Side-chain requirements of an antibody Fv directed at elongation factor Ts

The site on bacterial elongation factor Ts posed a problem of mixed chemistry. Acidic and basic side chains lay close together on its helices and loops, beside a patch of aromatic, aliphatic and small polar residues. A binder had to cover that patch and also fit a surface on which a charge that suits one neighbor may repel the next. All structures and outcomes described here came from computation, and none was measured.

Target sequence: MAGITAAMVKELREMTGAGPLDCKKALEENDGDLQKAAEYLREKGIAKAQKKLGKGRTMNEGVVEVYQHFNKRLAVIVEVNCETDFVANTDQFQSFAKDVALHISSMRPHYVKREDVPADKLEYERNLQLRAEDLEGKPENIKEKIVEGRLDKWFKDIVLMEQEFLKDDSKTIAQLLEETVAAIGESVQISRFSVFALGEDDEDAGEEE

Starting Fv: VH: EVQLVESGGGLIQPGGSLRLSCAASGLYVDLFRIHWVRQAPGKGLEWVSVLDVEDDAYYADSVKGRFTISRNNSKNTLYLQMNSLRAEDTAIYYCARSRGKGEFSWGQGTLVTVSS VL: DIQMTQSPSSVSASVGDRVTITCRASQGIDDKLAWYQQKPGKAPQLLIYAADSRASGVPPRFSGSGSGTDFTLTITSLQPEDFASYYCQQYKHRSALTFGGGTKVEIK

Predicted structure:
Amino acid sequence: MAGITAAMVKELREMTGAGPLDCKKALEENDGDLQKAAEYLREKGIAKAQKKLGKGRTMNEGVVEVYQHFNKRLAVIVEVNCETDFVANTDQFQSFAKDVALHISSMRPHYVKREDVPADKLEYERNLQLRAEDLEGKPENIKEKIVEGRLDKWFKDIVLMEQEFLKDDSKTIAQLLEETVAAIGESVQISRFSVFALGEDDEDAGEEE
Amino acid sequence: EVQLVESGGGLIQPGGSLRLSCAASGLYVDLFRIHWVRQAPGKGLEWVSVLDVEDDAYYADSVKGRFTISRNNSKNTLYLQMNSLRAEDTAIYYCARSRGKGEFSWGQGTLVTVSS
Amino acid sequence: DIQMTQSPSSVSASVGDRVTITCRASQGIDDKLAWYQQKPGKAPQLLIYAADSRASGVPPRFSGSGSGTDFTLTITSLQPEDFASYYCQQYKHRSALTFGGGTKVEIK
């Protein structure tokens, strides 16, 4: 029997939520095979069916909020996550989700967060800004600095988390989210959204993240 | 394309009332902040009122208590009810929509003349 | 209310001239400033938003700069169609927009 290491036990604990002694025993019974040990623990009723690993918190709860305009020509669907179904059912969490859905319907972001912007789209925009006629004749280092500032404004236009909140433009959606987290005591995430507007069928629906 | 079309202007005596309309197309009036801005003949632009998406209304001090902004969502139309009109209210009245990123779209304006 | 002080109130210029218009806010407004062009008998048209971003279709001879309290609109080579009135407008506070007093650019 190859030695069962503390790292192997830790990994199995993170996969299954089972106690360290049970994990060690499961690994010993299965020759150190993590997948077989996890299955062993599940069959014995010791492991949770889907214990998520890493980060320390799992945001599998939340709501899929829908805003439909009264004339039925515009709808927004947004997934907002939290840690527990208890929080998901609170008025505070659901009001946040409703506010986000309404905000998206008006402000039409393309992405949830800055890192979601594809690199080729960012590079296309950068090159477009560098070719602006008002930069002609300026030193390259000055052009780059000006374009960096213009890209920052472009992100604030298209990224949901960086947009000023529709109902209160003294804060961004990110700041509204931070306030919500502080008030409810759980992690909250806006995962994805879609906007459907009548007559816009050819628009890239894959860009609403 | 966004269009804002003002109407309801005309000649009225001091103390009279008028209701201005701003008919919108290309946007939903209940999803944007829409403002009234006026310009007296030969003068600069003066902000008058705004209705936000939560139906909160705000007014310039010069019109508080006399003007009421409202909207009818099913008609996609914004209104400015103007009461107790004074000669200094004579102006072209524009509606203007905030685009939420610092851009504004303007209508063509409607003339209100208050004269005895 | 945020007061907007715009100068000059008028300028006489020739085609090809460089024209500079300034706008000062009574308190900080970040980059929440717009510039408008208005021709006689017409509604104002947006030139610049967010202090330095040109609106769609605006020629590059129009440029904006500034942040905080001090802002500038520059026309680098005045064209015949640029003879108009120009206004700055703050939008930092959504419930109390205010305009500068305007600058009339006239043909010399």

Numbering is sequential along each chain rather than by an antibody scheme. Binder residues carry the prefix VH or VL, and all others belong to the target.

In the starting model, VH Y28 rested against H69, N71 and L74, while VH L31 lay against H69 and hydrogen-bonded to S106 through its backbone. VH V53 covered L166, and VH N73 met F70. Salt bridges joined VH R33 to D169, VH E54 to K167, VH K101 to D157, VL K32 to E164, VL D52 to K153 and VL R54 to D134. Each design was made from, and compared with, the best one so far, called the incumbent.

1. The combination of VH G100D, VL D31G and VL K32N gave a large predicted loss. Neither VH G100 nor VL D31 had held a steady target contact, but VL K32 had paired with E164, a salt bridge that neutral asparagine cannot form. The design could not be placed on the target with confidence, so its contacts were unknown and no single change could be blamed.

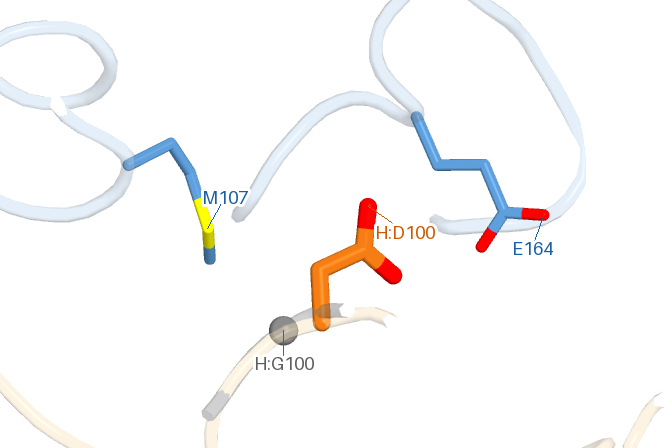
VH G100D near target M107 and E164, with the old side chain in gray, the new one in orange and target residues in blue. Dashes in these pictures mark polar contacts in a single prediction; the text follows the consensus of the predictions, so the two can differ.

2. With VH Y28L, VH F32K and VH E54D, predicted affinity fell sharply. No reliable pose emerged. The changes removed the ring that had lain against H69, N71 and L74, put a charge where phenylalanine had grazed S106, and shortened the acid that had reached K167. Any of these could have contributed.

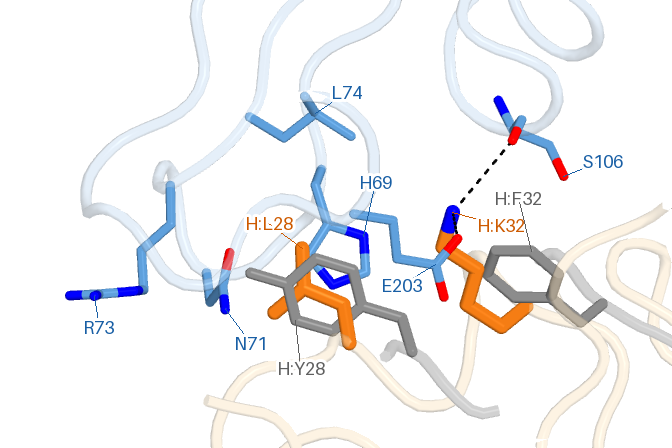
VH Y28L and VH F32K with target H69, N71, L74 and S106.

3. A large predicted gain followed VH F32H, VH K101R and VL K32R. VH H32 sat against S106, which phenylalanine had only brushed, and a polar ring plausibly suited the serine hydroxyl better. The arginines kept their positive charges but made only glancing contacts in this model, VH R101 with K153, K156, D157 and E164, and VL R32 with D169. Since the lysines had formed salt bridges, the contacts did not readily explain so large a gain. All three changes were carried forward in the new incumbent.

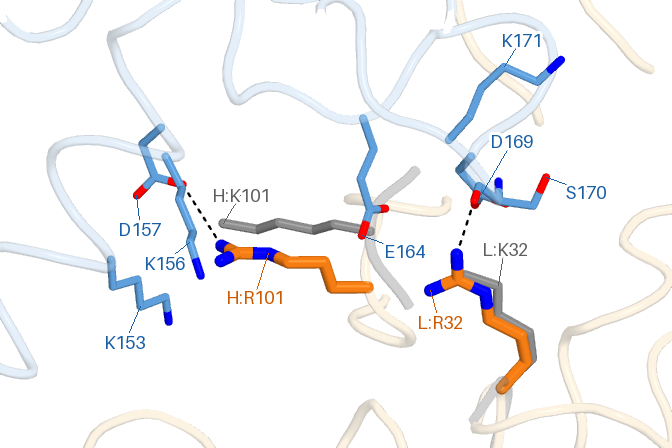
VH K101R and VL K32R near target K153, K156, D157, E164 and D169, with the old binder laid onto the new pose.

4. VH Y28V, VL R32Y and VL R94E together lowered predicted affinity steeply. In the incumbent, VH Y28 covered H69 and L74, VL R32 skimmed D169, and VL R94 formed salt bridges with D168 and D169. The design thus shrank a packing residue, removed a positive charge near an acidic loop and reversed another. Repulsion from that loop was plausible, but the pose was too uncertain to show it.

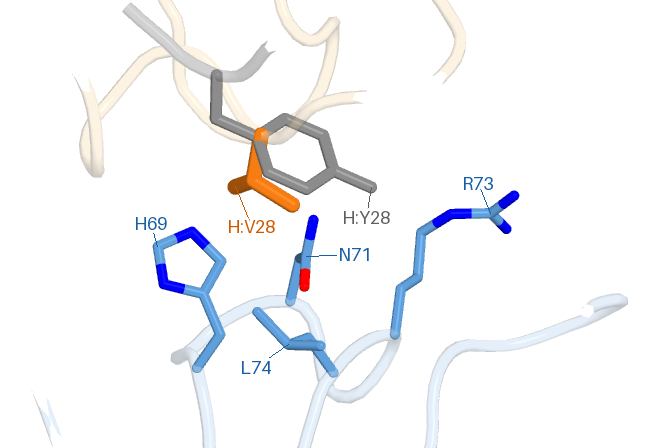
VH Y28V beside target H69, N71, R73 and L74.

5. Introducing VH V53W, VH R101W and VL R32H produced a large predicted loss. The model gave no dependable binding position. Tryptophan may have been too bulky where valine had fitted against L166, and the other changes replaced arginines near D157, E164 and D169 with largely uncharged rings. These effects could not be separated.

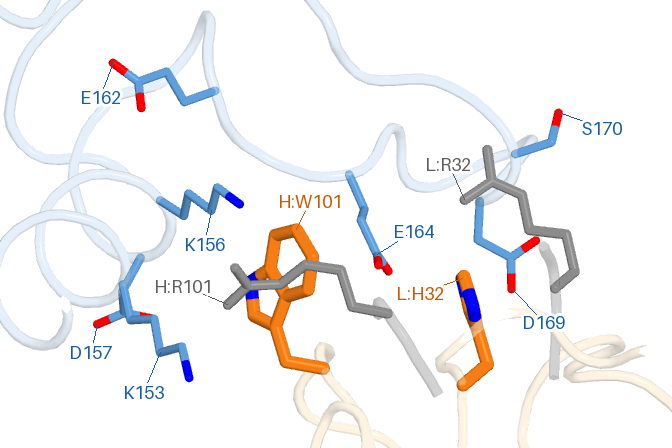
VH R101W and VL R32H among target K153, K156, D157, E164 and D169.

6. Predicted affinity fell with VH D30G, VH G100D and VL S56R. Glycine gave up the hydrogen bond from VH D30 to H69, and VL position 56 had no steady contact before or after. VH D100 pressed against M107, where glycine had only grazed E164, and VH L31 gained contact with S105. The lost hydrogen bond, or an acid placed near E164 and a nonpolar methionine, may have outweighed the added packing.

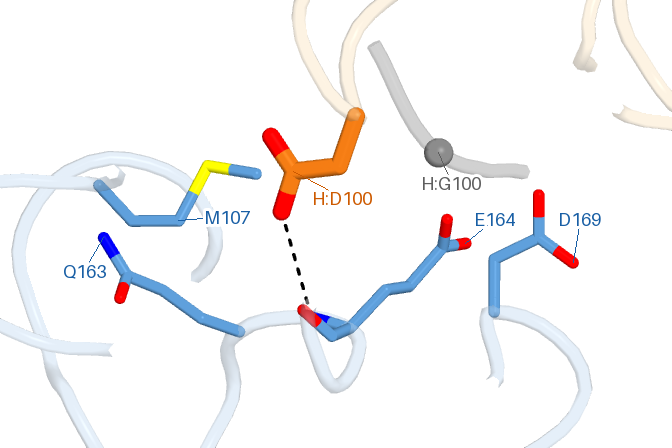
VH G100D with target M107, Q163, E164 and D169.

7. On its own, VH Y28R caused a large predicted loss. Tyrosine had lain against H69 and L74, whereas the arginine design had no trustworthy pose. A flexible cation was probably a poor substitute for a ring on this partly nonpolar surface, especially with R73 nearby. This result showed that a change at VH position 28 alone could unsettle the modelled complex.

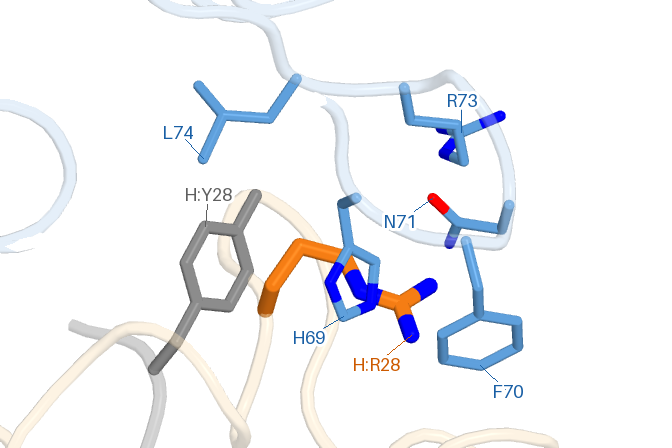
VH Y28R next to target H69, F70, N71, R73 and L74.

8. VL R94S left predicted affinity essentially unchanged. The salt bridges to D168 and D169 disappeared, and serine made only light contact with D169. The pose shifted, bringing VH L31 against S105 and letting VH R33 hydrogen-bond to the backbone of K167, although VH R101 moved close to the like-charged K153. The new contacts may have offset the lost ones, and the incumbent was retained.

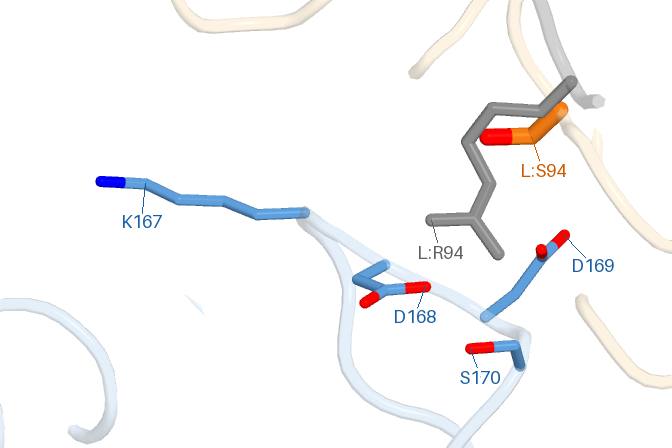
VL R94S at the target loop of K167, D168, D169 and S170.

9. The design carrying VH Y28T, VH R101G and VL R32Y showed a steep fall in predicted affinity. It could not be positioned reliably. Threonine offered much less surface to H69 and L74, and the arginines near D157, E164 and D169 were gone. The result was consistent with the sensitivity of VH position 28, but did not isolate it.

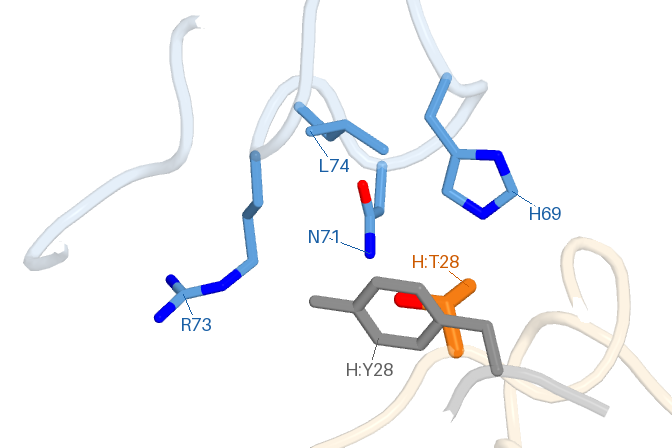
VH Y28T with target H69, N71, R73 and L74.

10. The single change VH Y28M resulted in a predicted loss. Methionine still lay against H69 and L74, so the identity of the contacts did not explain the decline. A flexible nonpolar chain could evidently occupy the site, but the flat, rigid ring of tyrosine probably fitted it better. That reading agreed with the losses in the designs bearing arginine, leucine, valine or threonine here.

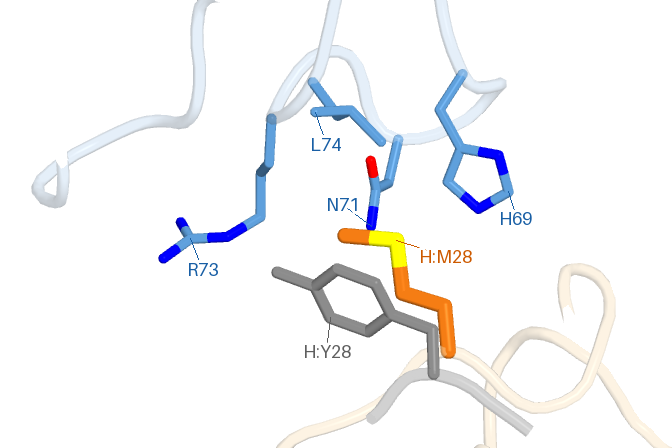
VH Y28M beside target H69, N71, R73 and L74.

11. VH R33S reduced predicted affinity. Arginine had formed a salt bridge with D169 and a hydrogen bond to the backbone of L166, while serine kept no steady contact. The short, neutral side chain presumably lacked both the reach and the charge to engage this loop. Unlike the same substitution at VL R94, this one brought no compensating contacts.

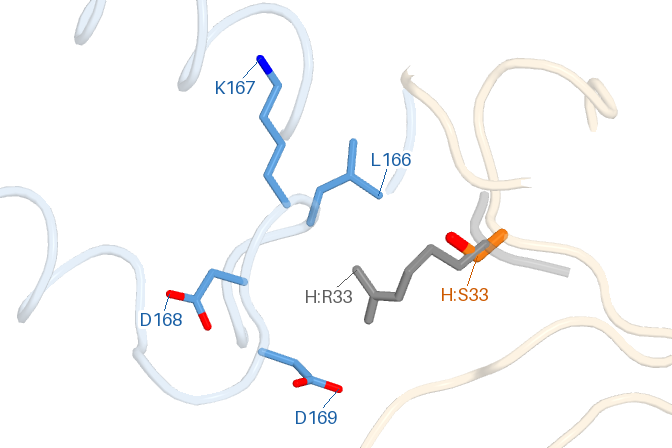
VH R33S facing target L166, K167, D168 and D169.

12. With VL S53D, predicted affinity held about level. Serine had made no steady contact, whereas aspartate lay against K153 and formed a salt bridge with it. An exposed ion pair can return little more than the cost of stripping water from its charges, which may have been the case here. The change was not carried forward at this stage.

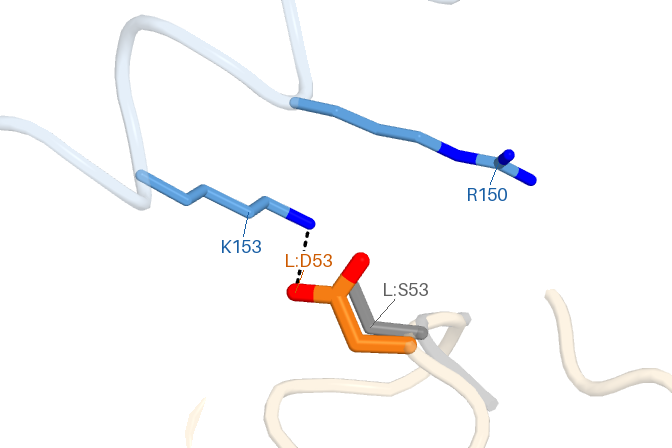
VL S53D near target R150 and K153, with the old binder laid onto the new pose.

13. Predicted affinity rose with VH E103R. Glutamate had found no steady partner, but arginine formed a salt bridge with D157. The reversal probably helped both by supplying a long cation that reached the aspartate and by removing a negative charge from its vicinity. This design became the incumbent.

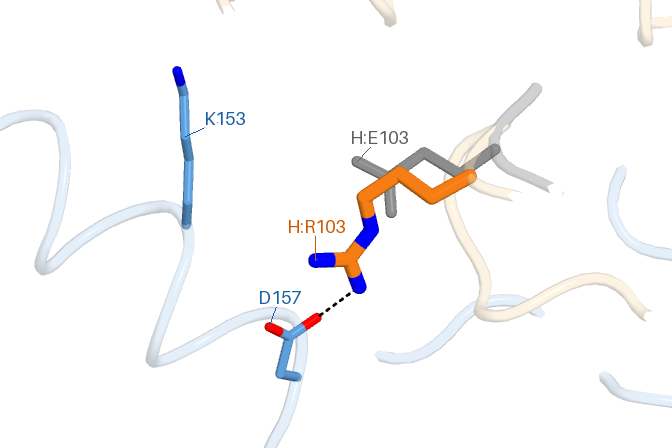
VH E103R with target K153 and D157.

14. Combining VH L31V, VH H32S and VH E54Q led to a large predicted loss. VH V31 kept the backbone hydrogen bond to S106, but packed against L102 and S106 instead of Y67 and H69. VH S32 only brushed S106, against which histidine had both packed and hydrogen-bonded. VH Q54 stayed against K167 but traded the salt bridge for a hydrogen bond to that residue's backbone. Elsewhere, VH V53 met K167 and VH R97 bonded to the backbone of S106, while VL R94 lost its bond to the backbone of K167. The new contacts apparently did not make up for the aromatic packing and charge pairing that were surrendered.

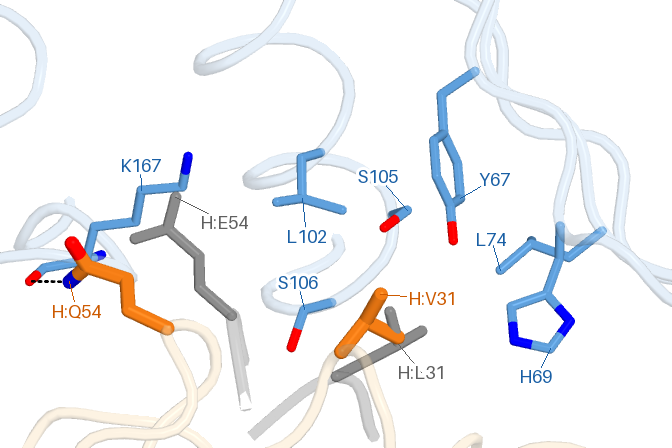
VH L31V and VH E54Q with target Y67, H69, L102, S106 and K167.

15. The set of VH R99Y, VL S53D and VL H93D yielded a predicted gain. VH R99 had hydrogen-bonded to the backbone of E209, whereas tyrosine only skimmed M107 and E209. VL D53 turned a slight contact with K153 into packing and a salt bridge, and VL position 93 had no steady contact in either form. VH R33 lost its bond to the backbone of L166. The salt bridge was the clearest addition, but VL S53D alone had been neutral in design 12, so the source of the gain remained unresolved. All three changes were kept.

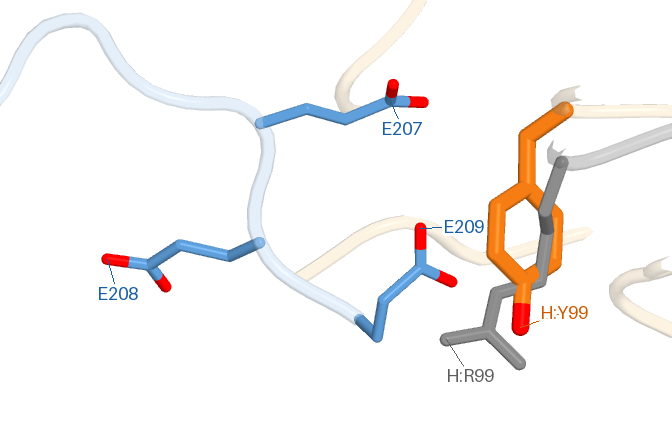
VH R99Y near target E207, E208 and E209.

Design 15 was the best overall, with a confidently modelled interface and a large predicted gain over the start. It carried VH F32H, R99Y, K101R and E103R, and VL K32R, S53D and H93D.

Final Fv: VH: EVQLVESGGGLIQPGGSLRLSCAASGLYVDLHRIHWVRQAPGKGLEWVSVLDVEDDAYYADSVKGRFTISRNNSKNTLYLQMNSLRAEDTAIYYCARSYGRGRFSWGQGTLVTVSS VL: DIQMTQSPSSVSASVGDRVTITCRASQGIDDRLAWYQQKPGKAPQLLIYAADDRASGVPPRFSGSGSGTDFTLTITSLQPEDFASYYCQQYKDRSALTFGGGTKVEIK

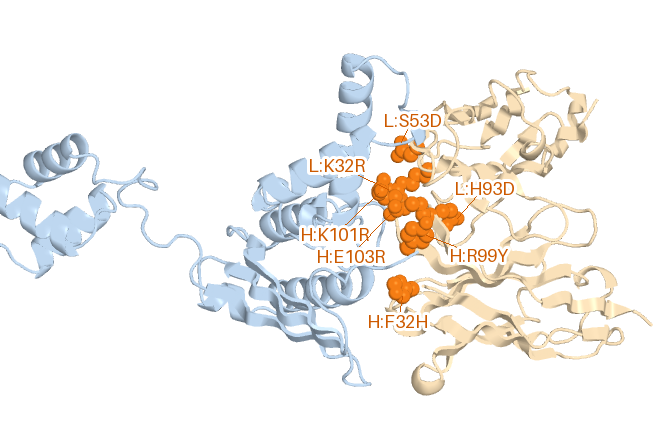
The whole final complex, with the target in pale blue, the binder in pale orange and side chains that differ from the start as orange spheres.

On the patch formed by Y67, H69, L74 and S106, the predictions favored close packing with well-placed polar groups. Tyrosine at VH position 28 had the clearest support. An acid at VH position 30 for H69, leucine at VH position 31 for Y67 and H69, and histidine at VH position 32 for S106 were also preferred, though tested only in combination.

On the charged surface, the predictions favored long cations facing the acids: VH R103 and VH R101 at D157, and VL R32 at E164 and D169. VH R33 was preferred over serine, although its contacts did not persist in the final model. VH V53 against L166 and VH E54 against K167 completed the hold on that loop. Serine at VL position 94 and aspartate at VL position 53 each made little difference alone. The changes to avoid, by these predictions, were replacing the ring of VH Y28 with a flexible or charged side chain and shortening VH R33, and, less certainly, placing an acid at VH position 100 or stripping several positive charges from the face that met the target's acids.